# Designing a minibinder against a CENP-V/GFA domain-containing protein

The surface this binder covers on the CENP-V/GFA domain-containing protein is a patch of strands bordered by loops and a short helical stretch. It combines exposed hydrophobic side chains with several positive charges, mostly arginines. The 88-residue minibinder meets it with its second helix, its third helix and the loop between them.

Target sequence: MMTFRGSCLCGEVAFEVDGPFDKFLNCHCSRCRKASGTAHSCEVVVKADALRWLQGEDLVTRFDLPRARSFATAFCNRCGSPLPHLTRSGREAIIPAGGFDQPLGAAPDRHVHWATRADWYVHGERLLIED

Starting binder sequence: GAAALLEQFSEYIVEDMIMLLESLLEGDPEDSGPYMVDAADGLRAFAAAMGFSSNPARLSAEQIRELIRLLERELRRQKRERRRRERQ

The predicted pose of the binder on its target:
């Protein structure tokens, strides 16, 4: 069993996730776009007990979208970084993949809510690559 | 068949499928996060098994209500069975 560490931008929140991951995917819905600030979320899903906080859990702020049955976000209240949150049922944890501090050895395998993707999202097309 | 497929879903998947269908009926198709992928996959399979479109966006309100009724019946069945096991 592999264990993966992650943290927020300011470093005050740190977490740990046990693999293997149940899901690893990109979500193009408008809510995920607004919550991430980009074309799609990129999220790992694990069972709730696979997520552990190493420090700073008290700095994590959860937002449950009032008009939604399920949509929620969580972020560091010091630096704003997206952070793991439990689903409203408490059964799963949703982990923003960009918060991991080490290679995962896995990648997203699907796009969901593709029909509402941003018109500026580039999929499978070449972009200029600069290091 | 459709009935056999329905019995294969866990209680949690059935609950999430109902939630997805209710959100569609209310005009909020985005009320499903990435964590509902298993329920979304199950819904597509179950709708197809019923002879409906596997694309939830193409389901009529009548079809959505039919799917909800069947899933709610299954959920009640699963809860009765769980309670029976807990008493033994």

All structures and binding effects here come from computation, and none has been measured. Each variant is built on and compared with the baseline, meaning the best design up to that point.

## The second helix and the target's Arg69

E26Y is predicted to impair binding. The binder's Glu26 forms a salt bridge with the target's Arg69, and with tyrosine there the complex cannot be modelled reliably. Losing the negative charge is a plausible cause, so Glu26 stays.

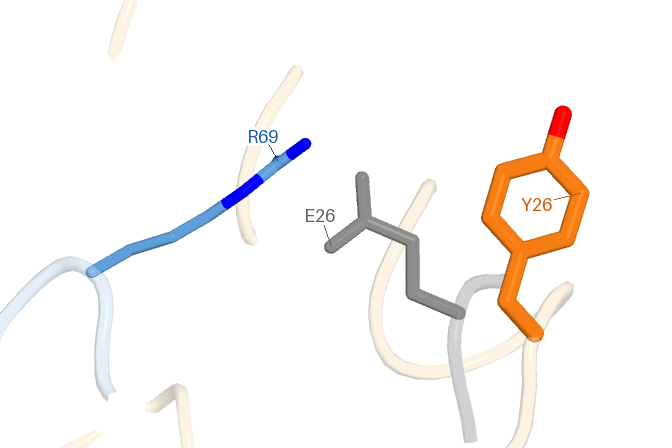
E26Y beside the target's Arg69, with the old side chain in gray, the new one in orange and the target in blue. These views use one predicted model apiece and draw its polar contacts as dashes; the description keeps to bonds found in a majority of the models.

M19Q leaves predicted affinity about the same. The binder's Met19 lies against the target's Arg69, and glutamine, which is polar but similar in length, does likewise. The baseline keeps methionine.

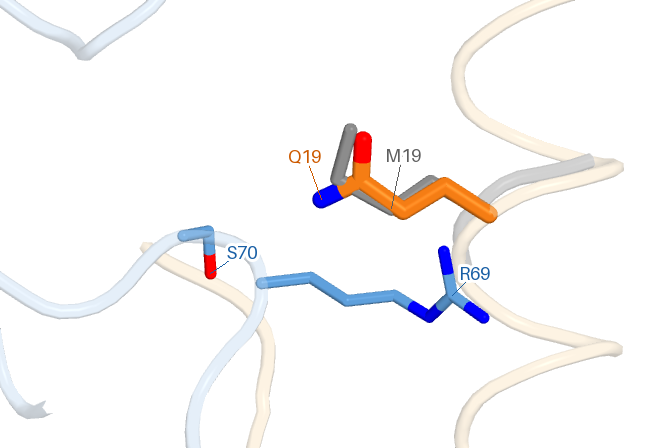
M19Q with the target's Arg69 and Ser70.

## The binder's loop and its flanking helices

Y35S is predicted to bind more tightly. The binder's Tyr35 rests on the target's Val45, Thr87 and Ile94, whereas serine only grazes these and Glu92. Elsewhere, the binder's Asp31 gains contact with the target's Ser70 and a hydrogen bond to the Phe71 backbone, while the binder's Ser32 loses a hydrogen bond to the target's His113. Removing the ring may let the loop settle more favorably. Y35S joins the baseline.

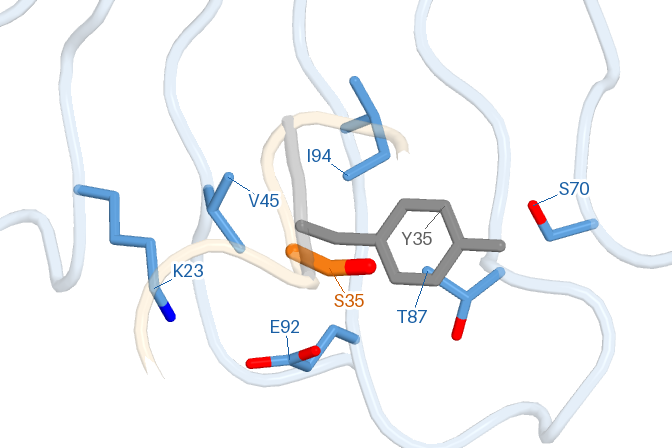
Y35S among the target's Val45, Thr87, Glu92 and Ile94.

With D16S/E30A, predicted affinity decreases sharply. In the baseline, the binder's Asp16 pairs with the target's Arg91, and its Glu30 touches the target's Cys29 and hydrogen-bonds to the side chain and backbone of Ser30. The variant removes both carboxylates and has no dependable modelled arrangement. Either loss could be responsible, and neither change is kept.

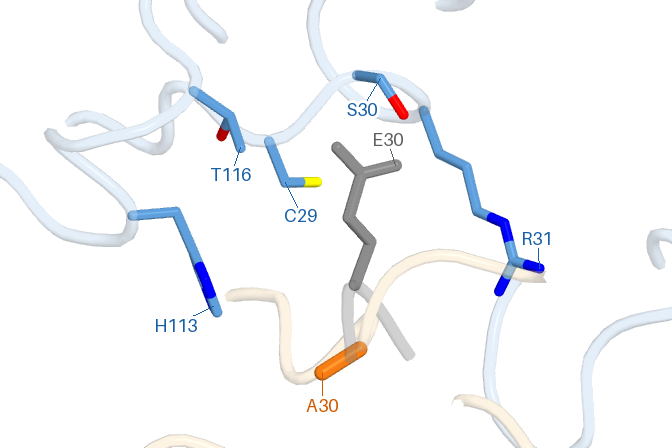
E30A near the target's Cys29, Ser30 and Arg31.

Y12R/S35G is expected to be a weaker binder. Arginine at binder position 12 still touches the target's Arg91, as tyrosine does, but brings two positive charges together. Glycine at 35 loses serine's slight contact with the target's Val45 and may loosen the loop. Repulsion, flexibility or both could account for the result, and the pair is dropped.

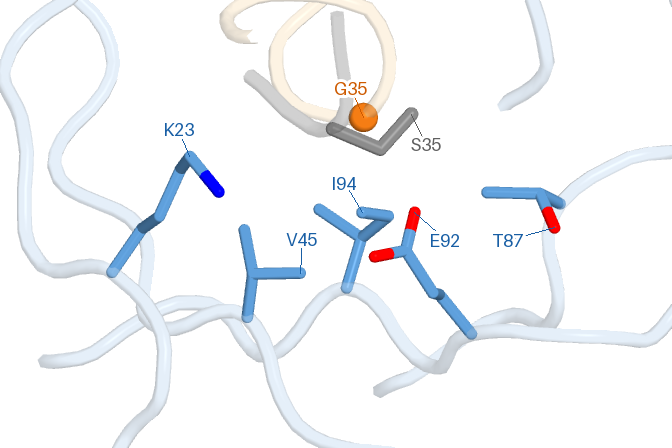
S35G with the target's Val45, Thr87, Glu92 and Ile94.

D41V makes no appreciable difference to predicted binding. On the binder's third helix, Asp41 forms a salt bridge with the target's Arg110, while valine makes no lasting contact. This bridge apparently contributes little, perhaps because water competes for both charges. The baseline retains Asp41.

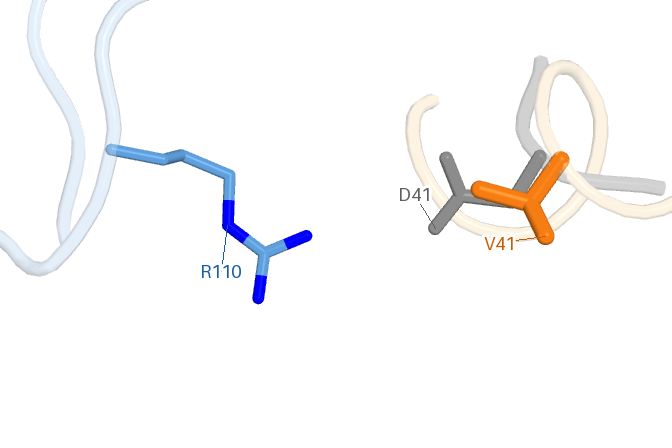
D41V opposite the target's Arg110.

S32N is predicted to bind about as well as the baseline. The binder's Ser32 hydrogen-bonds to the target's His113 through its backbone, so asparagine can keep that bond. The longer side chain also leans on the histidine, to no evident benefit, and is not adopted.

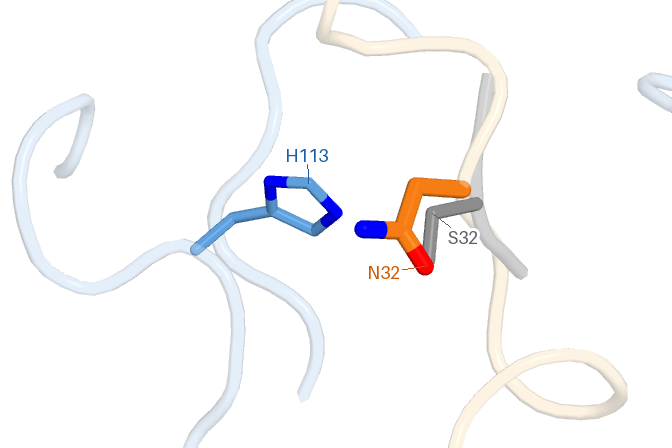
S32N beside the target's His113.

Y12L/V37D is predicted to bind far worse. The binder's Tyr12 normally touches the target's Arg91, and its Val37 sits against the target's Lys23 and Arg110. The variant cannot be placed on the target with confidence. Aspartate might seem suited to those basic neighbors, but their side chains have long hydrocarbon stems that may prefer valine. Leu12 could also be at fault, and both changes are discarded.

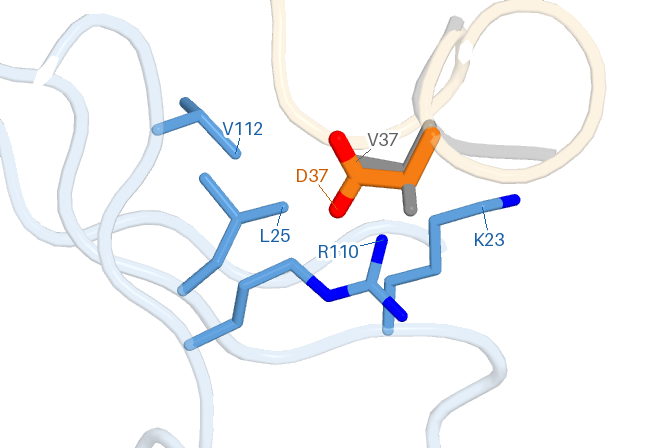
V37D, with the variant laid onto the earlier design's pose, near the target's Lys23, Leu25, Arg110 and Val112.

## Around the target's Ser70 and neighboring strands

M19Q, now made on the baseline containing Ser35, is predicted to improve binding. Glutamine again lies against the target's Arg69 just as methionine does, so the contacts do not explain the gain. The difference from its earlier neutral result may reflect the altered loop or variability in the calculation. Gln19 is carried forward.

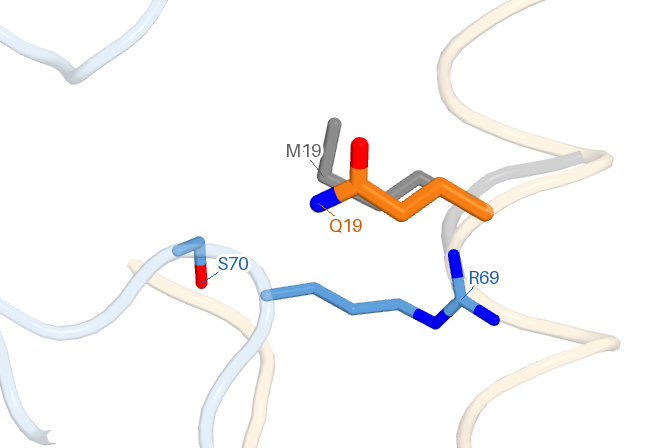
M19Q on the Ser35 baseline, with the target's Arg69 and Ser70.

Predicted affinity increases with Y12N/G33L. The binder's Asn12 keeps tyrosine's contact with the target's Arg91 and adds a hydrogen bond to it. Where the binder's Gly33 only brushes the target's Ser70, leucine nestles against Ser70, Thr87 and Ile94, plausibly burying hydrophobic surface.

Nearby contacts shift too. The binder's Gln19 gains a hydrogen bond to the target's Ser70, while its Asp31 loses one to that side chain and gains a salt bridge with the target's Arg31. The binder's Ser32 loses its backbone bond to the target's His113, and its Pro34 loses contact with the target's Val45. Both changes enter the baseline, and the credit cannot be divided between them.

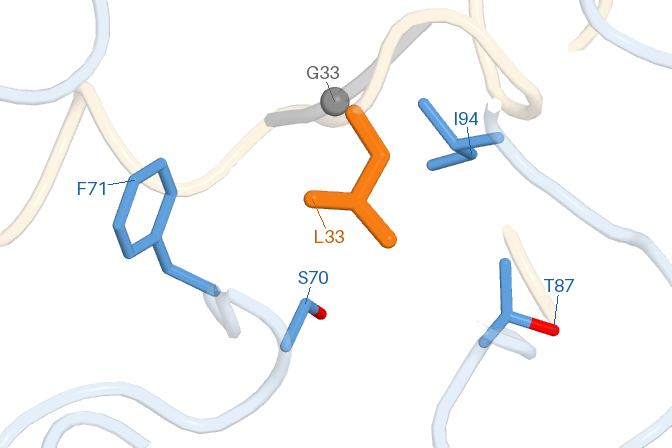
G33L among the target's Ser70, Phe71, Thr87 and Ile94.

D31I is expected to be a much weaker binder. Besides pairing with the target's Arg31, the binder's Asp31 fits against Ala68, Arg69 and Ser70 and hydrogen-bonds to the backbone from Arg69 through Phe71. Isoleucine's side chain offers neither charge nor hydrogen bonds, and no trustworthy complex emerges. The aspartate probably anchors the loop, and it stays.

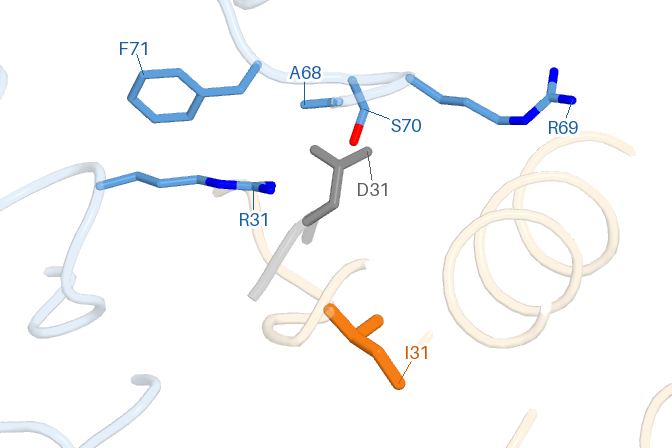
D31I with the target's Arg31 and the loop from Ala68 to Phe71.

P34W/D41Q is predicted to impair binding severely. The binder's Pro34 sits on the target's Leu25, Glu43 and Ile94, and its Asp41 pairs with Arg110. The variant's position on the target is too uncertain to assign new contacts. Since D41V is tolerated, suspicion falls on tryptophan, which is bulkier than proline and lacks its backbone constraint, though the change is never tested alone. Neither is kept.

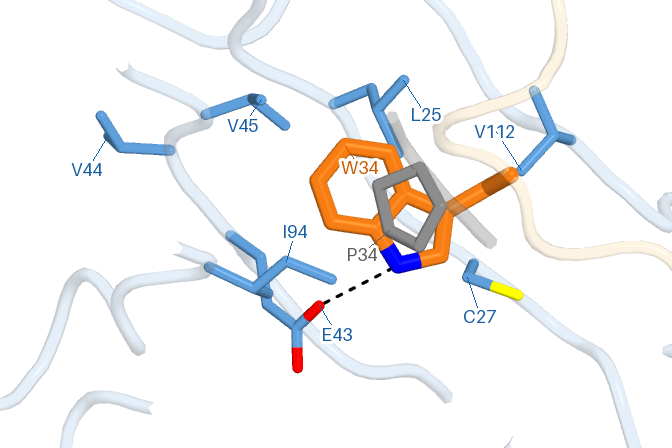
P34W among the target's Leu25, Glu43, Val45 and Ile94.

L33F is predicted to bind far more weakly. Phenylalanine still touches the target's Ser70, but trades leucine's contacts with Thr87 and Ile94 for Phe71, Ala72 and His85. The binder's Asp31, Ser32 and Ser35 gain hydrogen bonds to the target's Ser70, His113 and Glu92, respectively, yet these do not compensate. The ring seems a poor fit for the space leucine fills, so Leu33 remains.

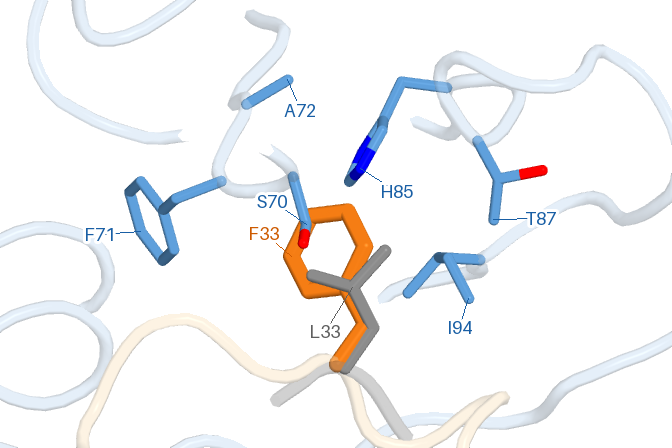
L33F with the target's Ser70, Phe71, Ala72, His85, Thr87 and Ile94.

For S23L/D31Q, predicted affinity decreases steeply. The binder's Ser23 has only glancing contact with the target's Arg69, whereas its Asp31 holds the salt bridge and backbone bonds described above. No convincing complex is modelled. Glutamine can hydrogen-bond, but it is longer and uncharged. As with D31I, losing aspartate is a likely explanation, although Leu23 may contribute. The baseline is unchanged.

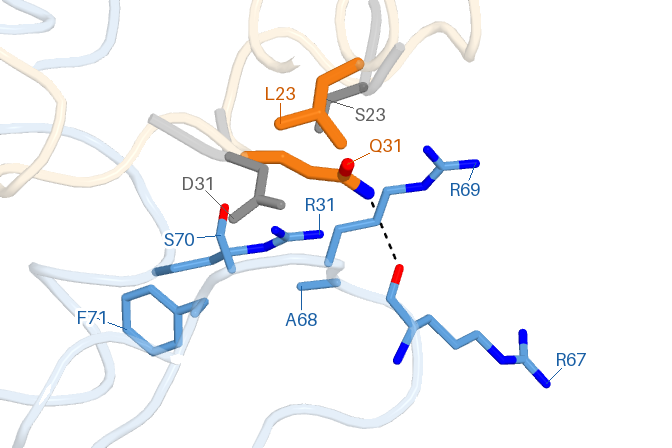
D31Q and S23L near the target's Arg31, Ala68, Arg69, Ser70 and Phe71.

## The target's Arg69 and Glu92

E26I is predicted to bind worse and is not kept. Isoleucine gives up the salt bridge to the target's Arg69 and finds no stable contact in return. The binder's Gln19 also loses touch with Arg69, and its Asp31 loses the bridge to the target's Arg31. Together with E26Y, this suggests that the charge at binder position 26 helps organize this side of the interface.

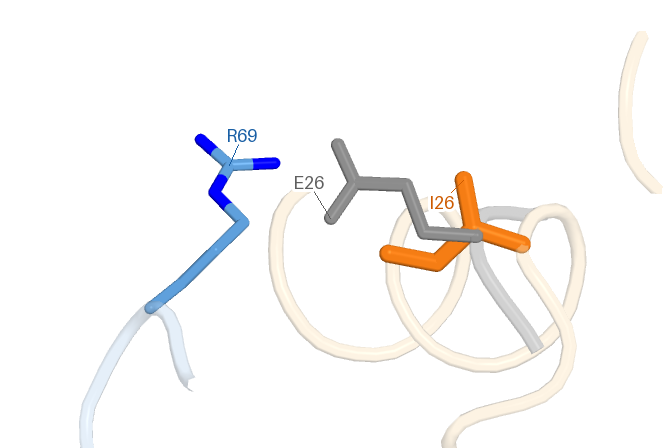
E26I opposite the target's Arg69.

S35L is predicted to bind much worse and is set aside. In the current baseline, the binder's Ser35 rests against the target's Glu92. Leucine instead reaches Val45, Thr87 and Ile94, much as tyrosine does in the starting design, and its backbone hydrogen-bonds to the target's Lys23. The binder's Asp31 gains a hydrogen bond to the target's Ser70, and its Pro34 trades the target's Glu43 for Cys27. Meanwhile, the binder's Leu33 loses the target's Ile94, suggesting that the two leucines compete for the same surface.

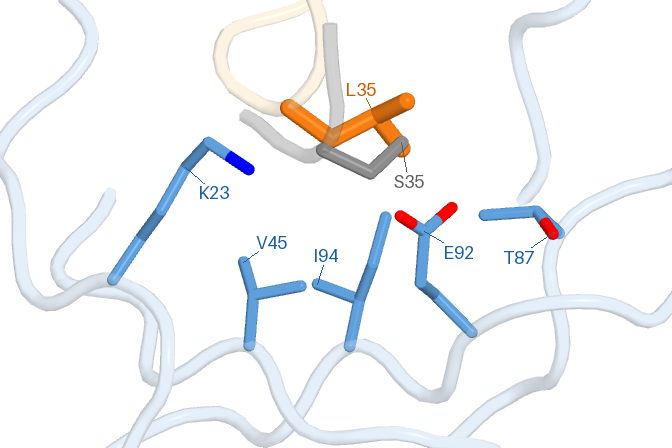
S35L among the target's Lys23, Val45, Thr87, Glu92 and Ile94.

## What this target wants from a binder

The best design carries Y12N/M19Q/G33L/Y35S. It is expected to be a much stronger binder than the starting design, and its interface is modelled with confidence.

Final binder sequence: GAAALLEQFSENIVEDMIQLLESLLEGDPEDSLPSMVDAADGLRAFAAAMGFSSNPARLSAEQIRELIRLLERELRRQKRERRRRERQ

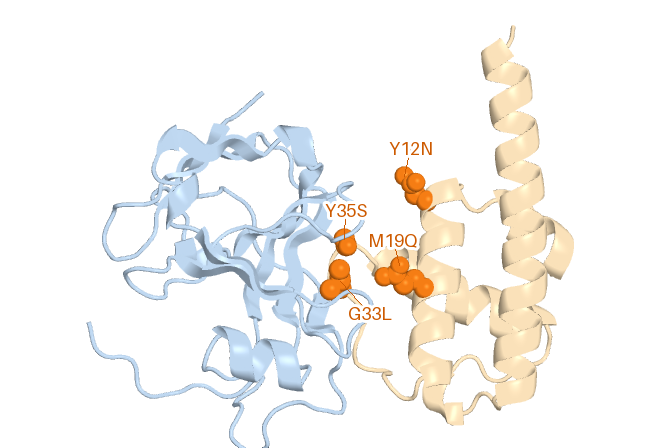
The final complex, with the target in pale blue, the binder in pale orange and side chains that differ from the start as orange spheres.

The predictions favor well-placed negative charges on the binder. The clearest cases are Asp31, which engages the target's Arg31 and the backbone from Arg69 to Phe71, and Glu26, facing the target's Arg69. The binder's Asp16 and Glu30 are worth keeping, although they are only tested together. Its Glu15, Glu22, Asp28 and Asp38 also form salt bridges but are untested, while the bridge from Asp41 appears dispensable.

Over the target's strands, the predictions favor a careful fit of size: leucine at binder position 33, a small serine at 35, and probably the original Pro34 and Val37. On the second helix, the favored design has neutral amides, Asn12 by the target's Arg91 and Gln19 by its Arg69 and Ser70. Binder position 32 accepts serine or asparagine.

The predictions argue against replacing the binder's Asp31 or Glu26 with uncharged residues, and against an aromatic ring at 33 or bulk at 35. Less certainly, they discourage tryptophan at 34, aspartate at 37 and a positive charge at 12.